The starting design was a 66-residue minibinder, two helices joined by a loop, set against a Replication-relaxation protein, or possibly one domain of it.

Target sequence: MFQRATADHLWRMLRPGDRHDRCTRDTLNALKGGGKVWVETRLESGHQLWVLIERGHKEAKQLLPKSVRVSVLRKLQYDDGEPVDGDGFDEHAATVTMTATVLTGAGFGTPLSWQTEIAHRLPYGYTQYADLTMRAPDAGVPAMLLEVDRVNEPVDDLTAKLHRYNDWFELLAPKADKDRERAARRQGAAVHDFRLWSRIYPASGREGYVPVAFVFTGKTQAQRERRMRRLEQAARRCFAGARYPWAGFTAVDYHQAVPVVVTELERITAGPAGAAGPVWRRLGREEWQTLSWALGNPDGERLYRMEEEQSRRRQAER

Starting sequence: SRAMLKVKQKLYRHYLAMYQDKHEWSQRMAKKDRGNRKVYDFMAEFIRKKAEKYRRLTREVDRLLA

Backbone model:
């Protein structure tokens, strides 16, 4: 669910072949007249920031204006087509919207793939919200939590956020679901189906909990990269897999780890491949990879293939 | 089998070390970020219970492999 976008972002999403954004602006003005979008503010670039109704981006004409999250932002301030001044919160929200816009444009979901309202309640009285929850199953990412960081908080705050996600993923479902858990265990079903998170998020087919992405922006590239390394050092306990010997090799088990990837808004915005390119890095690895590769466990797949080959050899020797 | 017990031993020792490290981190944060001390104290207790589970599992596997 997009909360904010510039006319340029909407133009790129709706009409990628157009040579300039005038047609997009004319379409946005027509939607504004119909109560479907409006101008929220101007960025330093001079572009108008538009707030989309949940359905407004679908060809600008389809129509069920039901946006619980967009209507919260609409109460913020439009007067007669001119935005009022934003604050630091408005700037963060605009950055979060731009992140979702860029990811959607690269093929990760649709504008309807985004949620901001999912409460992650912890037993110690804390409730955590992601900046974005992405639901993009057709792109091979059924769920991912995104945190946009403008390099303006201590690394300890990011580390604490990962610890809270890890703790939340380990919560069991309510008692009624525990009775189902016991019945399913007698039938041999997987244990993770009885964790609370599995009632909210779909299974990915990968090891580990729901992945968490940090999207860094602002400052210099060197400062962002140093921040990534500091987070990697400080948060190792959340994302590190368990190393163990198996079939003569060392494998890594991620079943109790949060897969953590990092990128930069500047990196995923650049180039024609954008976020679909090798612009993601999994914490604990050195390589920049596509998102699909960064989220996978290559050691697990290697071991599965080796077991298949071993089984085929045993059958052939019979 | 003994081979599977050795795998379990490595995994349990890994998770025990991980939860012990998280527990220490939570205790350091309770001192460093005193405004949030209660949150970190509760987090530390939540993590301590996880560490206790894996300590028990590790002792059991170590005994079976002895």
């Amino acid at each position: 669910m997009f909360q904010r976008a510039t006319a340029d972002h909407l133009w790129r999403m709706l009409r990628p072949g157009d040579r300039h954004d005038r047609c997009t602006r004319d379409t946005l003005n027509a939607l504004k007249g119909g109560g479907k979008v409006w101008v929220e503010t101007r960025l330093e670039s001079g572009h108008q920031l538009w707030v989309l109704i949940e359905r407004g981006h679908k060809e600008a004409k389809q129509l069920l204006p039901k946006s619980v999250r967009v209507s919260v932002l609409r109460k913020l301030q439009y007067d007669d087509g001119e935005p009022v001044d934003g604050d630091g919160f408005d700037e963060h929200a605009a950055t979060v919207t731009m992140t979702a816009t860029v990811l959607t444009g690269a093929g990760f979901g649709t504008p309807l793939s985004w949620q901001t309202e999912i409460a992650h309640r912890l037993p110690y009285g804390y409730t955590q919200y992601a900046d974005l929850t992405m639901r993009a199953p057709d792109a091979g990412v059924p769920a991912m939590l995104l945190e946009v960081d403008r390099v303006n908080e201590p690394v300890d705050d990011l580390t604490a956020k990962l610890h809270r996600y890890n703790d939340w993923f380990e919560l069991l479902a309510p008692k009624a679901d525990k009775d189902r858990e016991r019945a399913a265990r007698r039938q041999g079903a997987a244990v993770h189906d009885f964790r609370l998170w599995s009632r909210i998020y779909p299974a990915s087919g990968r090891e580990g909990y729901v992945p968490v992405a940090f999207v860094f922006t602002g400052k210099t590239q060197a400062q962002r990269e140093r921040r990534m390394r500091r987070l990697e050092q400080a948060a190792r306990r959340c994302f590190a897999g368990a190393r163990y010997p198996w079939a003569g090799f060392t494998a890594v088990d991620y079943h109790q780890a949060v897969p953590v990837v990092v990128t930069e808004l500047e990196r995923i915005t650049a180039g024609p491949a954008g976020a679909a390119g090798p612009v993601w890095r999994r914490l604990g690895r050195e390589e920049w990879q596509t998102l699909s590769w960064a989220l996978g466990n290559p050691d697990g797949e290697r071991l599965y293939r080796m077991e298949e080959e071993q089984s085929r050899r045993r059958q052939a020797e019979r | 089998s003994r081979a599977m017990l050795k795998v379990k031993q490595k995994l349990y020792r890994h998770y025990l070390a991980m939860y012990q490290d998280k527990h220490e981190w939570s205790q350091r944060m309770a001192k460093k970020d005193r405004g949030n001390r209660k949150v970190y104290d509760f987090m530390a207790e939540f993590i301590r219970k996880k560490a206790e589970k894996y300590r028990r599992l590790t002792r059991e596997v170590d005994r079976l492999l002895a």

Every structure here was predicted and every binding outcome inferred from those predictions; nothing was measured.

The binder's first helix ran from target Tyr244, against which Val7, Lys10 and Leu11 rested, to target Asp156, which paired with Lys32. Between them, binder Tyr19 and Lys22 met a polar patch formed by target Asn166, Asp167, Glu170 and Gln256. The second helix laid Phe42 against target Tyr124 and paired Lys50 with target Glu170. Each variant was made from the best design so far, called the parent.

## Variant 1: position 10

Alanine was put in place of binder Lys10, which lay against target Tyr244 and Pro245. Predicted affinity improved greatly over the starting design, and this variant became the parent. Ala10 kept only the contact with Tyr244, so the gain probably came from removing lysine, whose charge may have been poorly accommodated beside these rings.

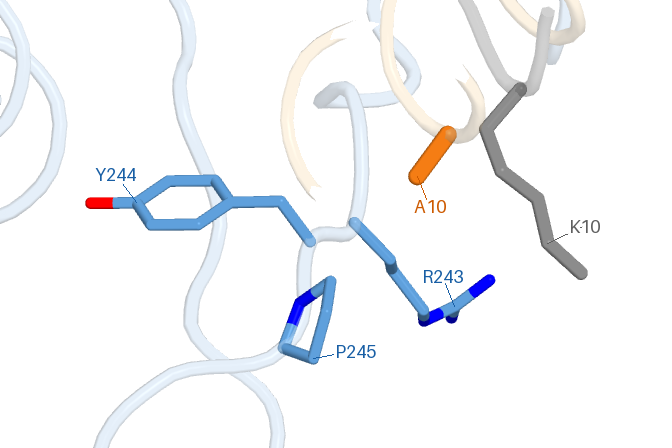
Alanine (orange) in place of binder Lys10 (gray), with target Arg243, Tyr244 and Pro245 in blue. Only one of the repeated predictions is pictured each time, with dashes for its possible hydrogen bonds; the discussion ignores those that don't recur across predictions.

## Variant 2: positions 17 and 54

This variant had tryptophan in place of Ala17 and threonine in place of Tyr54, residues that grazed target Arg237 and Gln256, respectively. In the modelled complex it bound about as favorably as the parent, which was kept. Trp17 spread over target Arg236, Arg237 and Ala240, while Thr54 made no lasting contact. Either both changes mattered little or their effects cancelled.

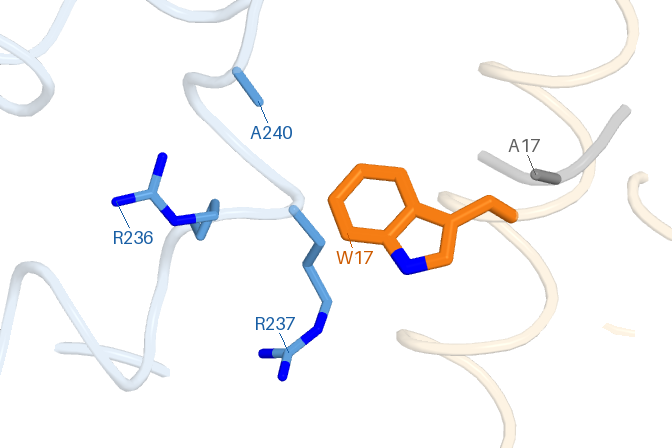
Tryptophan in place of Ala17, with target Arg236, Arg237 and Ala240.

## Variant 3: position 36

Threonine went in place of Asn36, a binder loop residue resting on target Tyr126. The change probably reduced predicted binding and was set aside. Thr36 still rested on Tyr126, so the contacts offered no explanation.

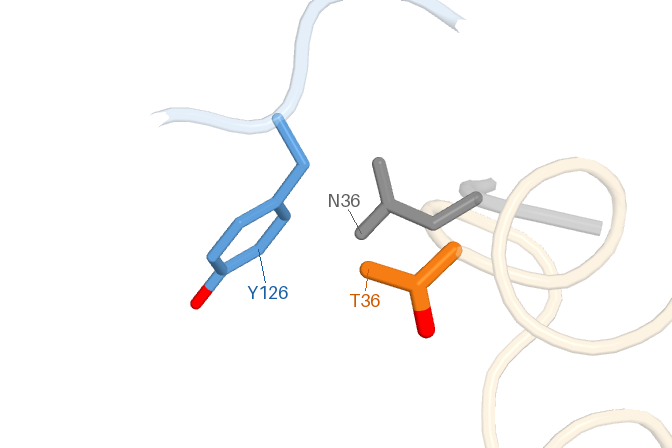
Threonine in place of Asn36, beside target Tyr126.

## Variant 4: position 22

Leucine was tried in place of Lys22, which in this parent formed a hydrogen bond with target Asn166 and a salt bridge with Glu170. The result was far poorer predicted binding, and lysine stayed. The variant could not be placed reliably on the target. Leucine offers neither charge nor a side-chain hydrogen bond, which likely made it a poor partner for this acidic patch.

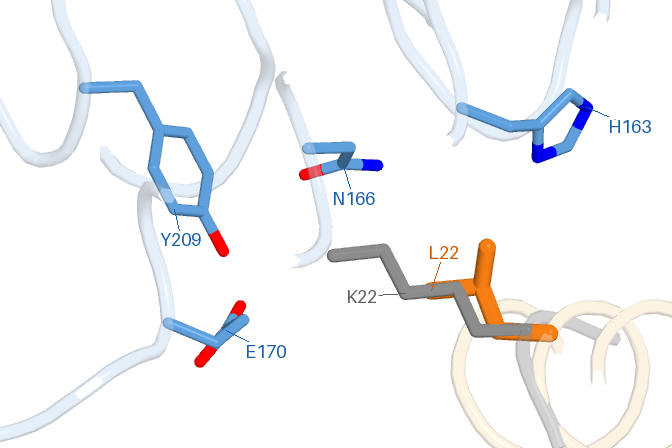
Leucine in place of Lys22, laid onto the parent's pose, with target His163, Asn166, Glu170 and Tyr209.

## Variant 5: position 21

Proline was put in place of Asp21, which lay against target Arg237. Computed affinity fell far below the parent's, and the change was dropped. No dependable arrangement of the complex emerged. Proline lacks the backbone amide hydrogen that a helix uses, so it may have distorted the first helix as well as removing a charge complementary to Arg237.

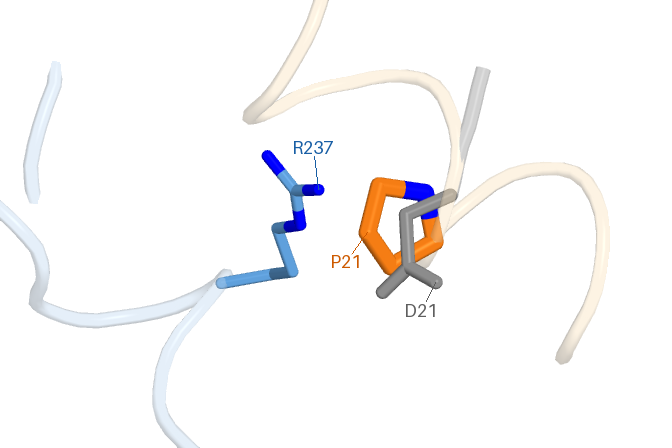
Proline in place of Asp21, laid onto the parent's pose beside target Arg237.

## Variant 6: positions 18 and 47

Lysine in place of Met18 was combined with tyrosine in place of Ile47. The methionine had brushed target Arg237 and Gln256, and the isoleucine target Asp167. In the modelled complex the variant bound more favorably than the parent, and both changes were carried forward.

Lys18 formed hydrogen bonds with target Tyr209 and the backbone of Gln256. Tyr47 hydrogen-bonded to target Asp167 and lay along it and Glu170. Elsewhere, binder Lys22 gained a hydrogen bond to target His163, while Val39 left target Tyr126. Hydrogen-bond donors plausibly suited this polar surface better than loosely fitting nonpolar groups, although neither change was made alone on this parent.

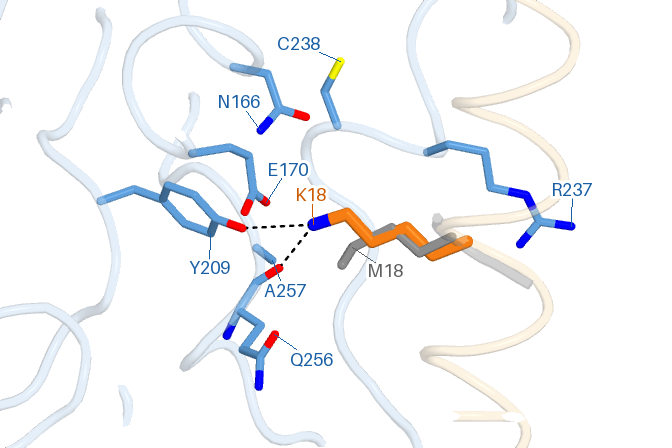
Lysine in place of Met18, with target residues including Tyr209, Arg237 and Gln256.

## Variant 7: positions 10 and 36

Glutamine went in place of Ala10, which touched target Tyr244, and aspartate in place of Asn36, which touched target Tyr126. Together they did essentially nothing to predicted binding, and the parent stood. Both contacts persisted, and binder Met4 gained one with target Glu307. The tolerance of glutamine suggested that the earlier gain at position 10 owed more to losing lysine than to alanine's small size.

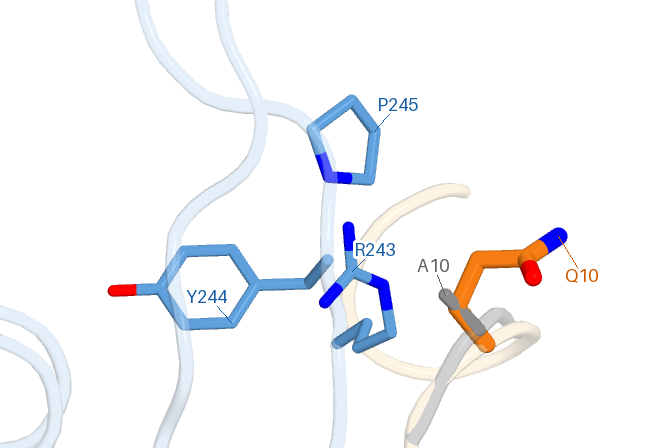
Glutamine in place of Ala10, with target Arg243, Tyr244 and Pro245.

## Variant 8: positions 8 and 42

This variant carried glutamine in place of Lys8, which just reached target Glu307, and isoleucine in place of Phe42, which lay on target Pro123 and Tyr124. The prediction was much poorer binding, and neither change was kept. Gln8 had no stable partner, while Ile42 touched the same residues as before. A branched aliphatic group may have fitted them less well than a flat ring, but a lost attraction between Lys8 and Glu307 could also have contributed.

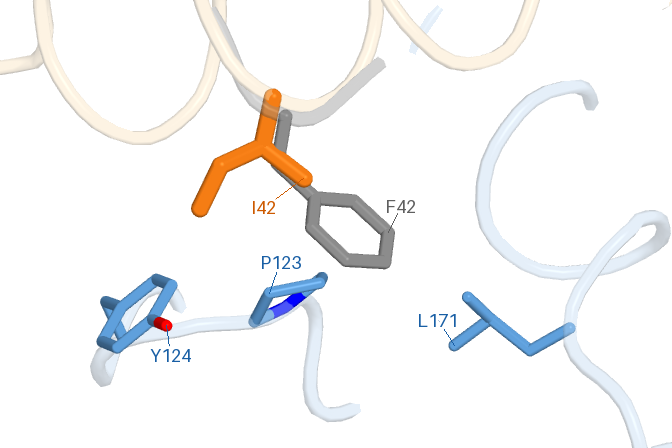
Isoleucine in place of Phe42, with target Pro123, Tyr124 and Leu171.

## Variant 9: positions 25 and 46

Tyrosine was put in place of Trp25, which covered target Ala160 and His163, and lysine in place of Phe46, which leaned on target Glu170. Predicted affinity remained near that of the parent, which was retained. Tyr25 touched only His163. Lys46 lay against Glu170 and hydrogen-bonded to its backbone, while binder Tyr19 lost its own bond to that glutamate. Small gains and losses may have balanced.

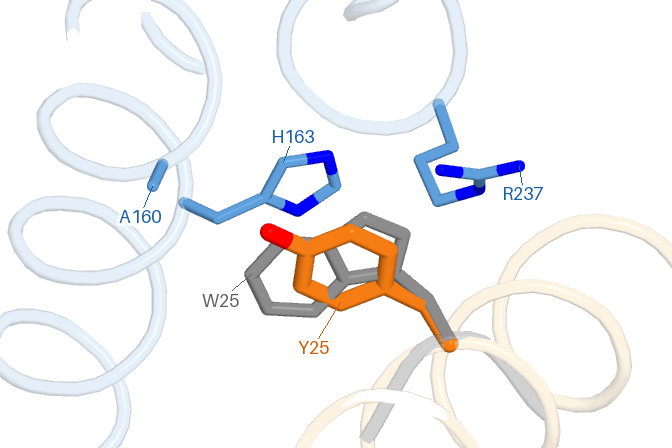
Tyrosine in place of Trp25, with target Ala160, His163 and Arg237.

## Variant 10: positions 42 and 46

Lysine in place of Phe46, beside target Glu170, was now paired with tyrosine in place of Phe42, on target Pro123 and Tyr124. The modelled variant bound as favorably as the parent and did not replace it. Tyr42 preserved the phenylalanine's contacts, whereas Lys46 scarcely reached Glu170. This was consistent with a preference for an aromatic ring at position 42, without proving it.

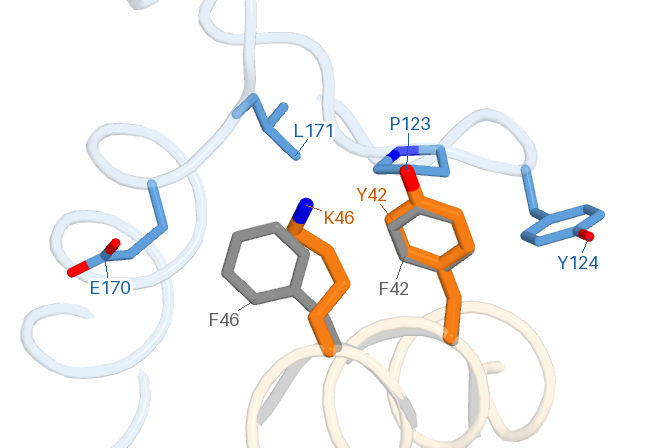
Tyrosine in place of Phe42 and lysine in place of Phe46, with target Pro123, Tyr124, Glu170 and Leu171.

## Variant 11: positions 10 and 18

Tyrosine went in place of Ala10, next to target Tyr244, and tryptophan in place of Lys18, which bonded to target Tyr209 and the Gln256 backbone. The pair sharply reduced predicted binding and was discarded.

Tyr10 met target Tyr244 and Pro245, and Trp18 pressed on target His163, Arg237 and Cys238 without the lysine's hydrogen bonds. The binder shifted, gaining contacts through Val7, Leu11 and Lys22 but losing others, including the bond from Tyr19 to target Glu170. The bulk of either new side chain, or both, may have displaced the helix.

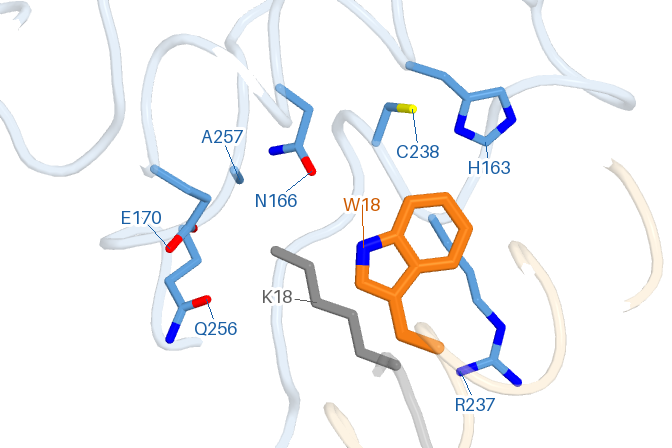
Tryptophan in place of Lys18, with target residues including His163, Arg237, Cys238 and Gln256.

## Variant 12: positions 10 and 25

Glycine in place of Ala10 accompanied tyrosine in place of Trp25. The alanine had touched target Tyr244, and the tryptophan target Ala160 and His163. On balance, predicted binding was unaffected, and the parent remained. Gly10 merely skimmed target Arg243, Tyr25 kept His163, and binder His14 gained a contact with target Gly241. Neither the alanine's methyl group nor the larger ring appeared essential.

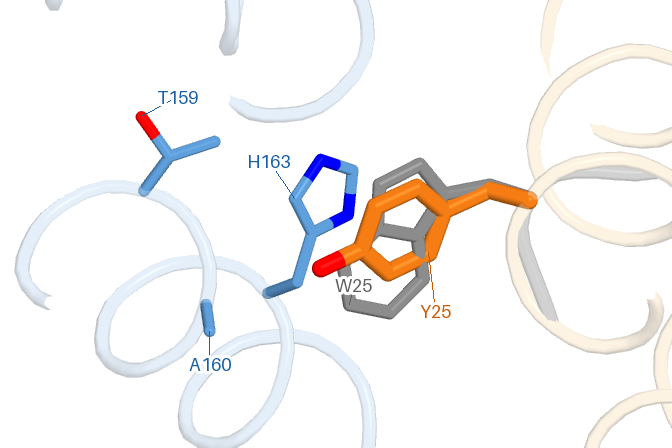
Tyrosine in place of Trp25, with target Thr159, Ala160 and His163.

## Variant 13: positions 6 and 19

Methionine was put in place of Lys6, at the edge of target Pro245, and phenylalanine in place of Tyr19, which hydrogen-bonded to target Glu170 and Gln256. Computed affinity held at about the parent's level, and neither change was adopted. Met6 remained peripheral, and Phe19 only brushed the tyrosine's partners. The hydroxyl group seemed dispensable, perhaps because its bonds did little more than repay the cost of leaving water.

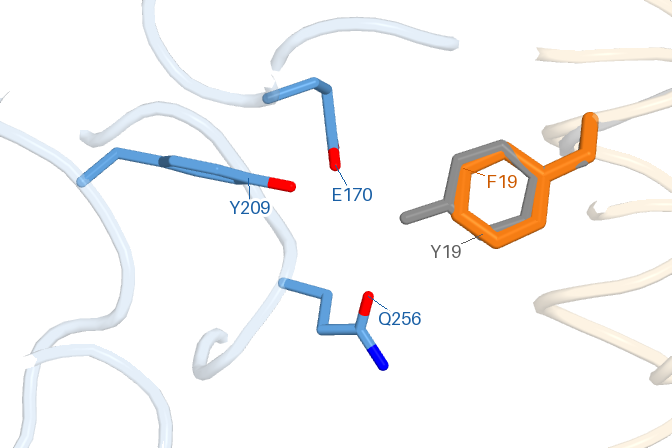
Phenylalanine in place of Tyr19, with target Glu170, Tyr209 and Gln256.

## Variant 14: position 38

Arginine was tried in place of Lys38, which lay along target Tyr124. In the computed complex the variant bound about as well as the parent, which was kept. Arg38 made the same contact, suggesting that either long, positively charged side chain could serve.

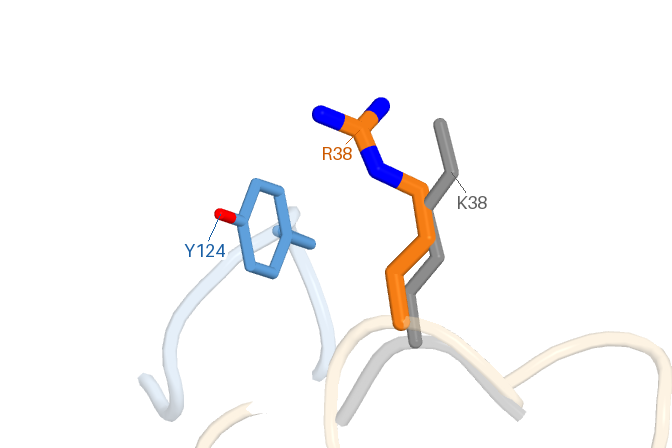
Arginine in place of Lys38, beside target Tyr124.

## Variant 15: positions 19 and 22

Glutamine went in place of Tyr19, the partner of target Glu170 and Gln256, and valine in place of Lys22, which now hydrogen-bonded to target His163 and Asn166 and formed a salt bridge with Asp167. These changes greatly weakened predicted binding and were rejected.

Gln19 found no steady partner, and Val22 simply rested on His163. Other contacts rearranged, with binder Lys18 gaining a bond to Asn166. As with leucine earlier, a nonpolar residue at position 22 probably left the acidic patch unsatisfied, though losing the ring at position 19 may have added to the cost.

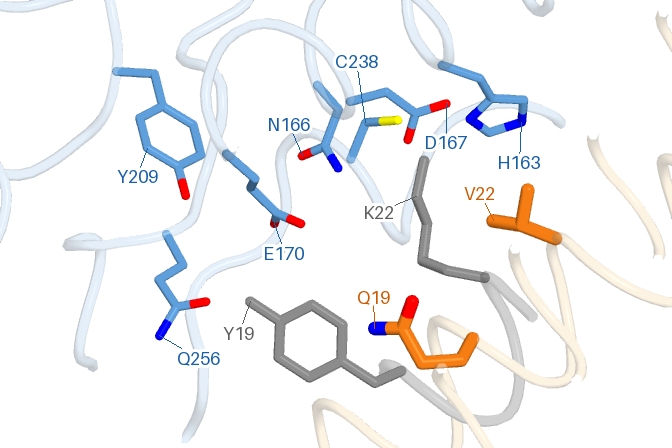
Valine in place of Lys22 and glutamine in place of Tyr19, with target residues including His163, Asn166, Asp167, Glu170 and Gln256.

## Variant 16: position 47

Threonine was put in place of Tyr47, which hydrogen-bonded to target Asp167 and lay against it and Glu170. The outcome was essentially unchanged predicted binding, and the parent stood. Thr47 hardly reached Asp167. Binder Lys18 gained a salt bridge with Glu170, while Tyr19 and Lys22 lost their bonds to target Gln256 and Asn166, respectively. Since the tyrosine could be spared, Lys18 was the likelier source of the gain in variant 6, although the rearrangement may have masked a loss.

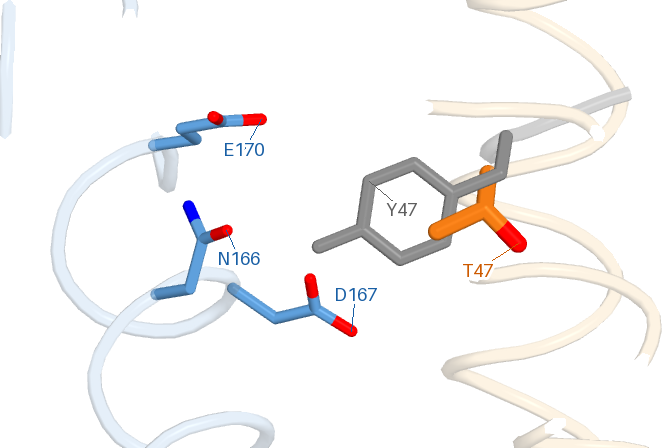
Threonine in place of Tyr47, with target Asn166, Asp167 and Glu170.

## The resulting design

The best design overall was variant 6, with alanine in place of Lys10, lysine in place of Met18 and tyrosine in place of Ile47. Its interface was modelled with confidence, and its predicted binding was far better than that of the starting design.

Final sequence: SRAMLKVKQALYRHYLAKYQDKHEWSQRMAKKDRGNRKVYDFMAEFYRKKAEKYRRLTREVDRLLA

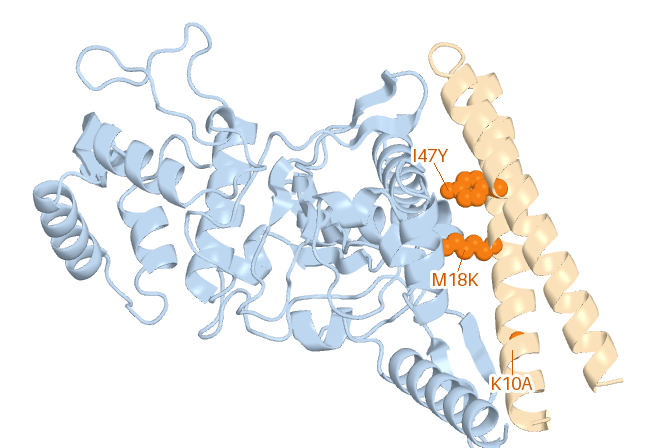
The whole final complex, with the target pale blue, the binder pale orange and the side chains that differ from the start as orange spheres.

The predictions favored a binder whose first helix presented positively charged hydrogen-bond donors to the polar center of the site. The evidence was strongest for Lys22, facing target His163, Asn166 and Asp167, and less direct for Lys18, facing target Tyr209 and the Gln256 backbone. Position 10, beside target Tyr244, was best served by an uncharged residue of small or moderate size. Paired changes suggested keeping aromatic rings at binder position 42, against target Pro123 and Tyr124, and perhaps at position 19. Either tryptophan or tyrosine served at position 25, and positions 38, 46 and 47 accepted the alternatives tried.

The predictions argued against lysine at position 10, aliphatic residues at 22, proline in place of the Asp21 that paired with target Arg237, and large rings at 10 and 18 together.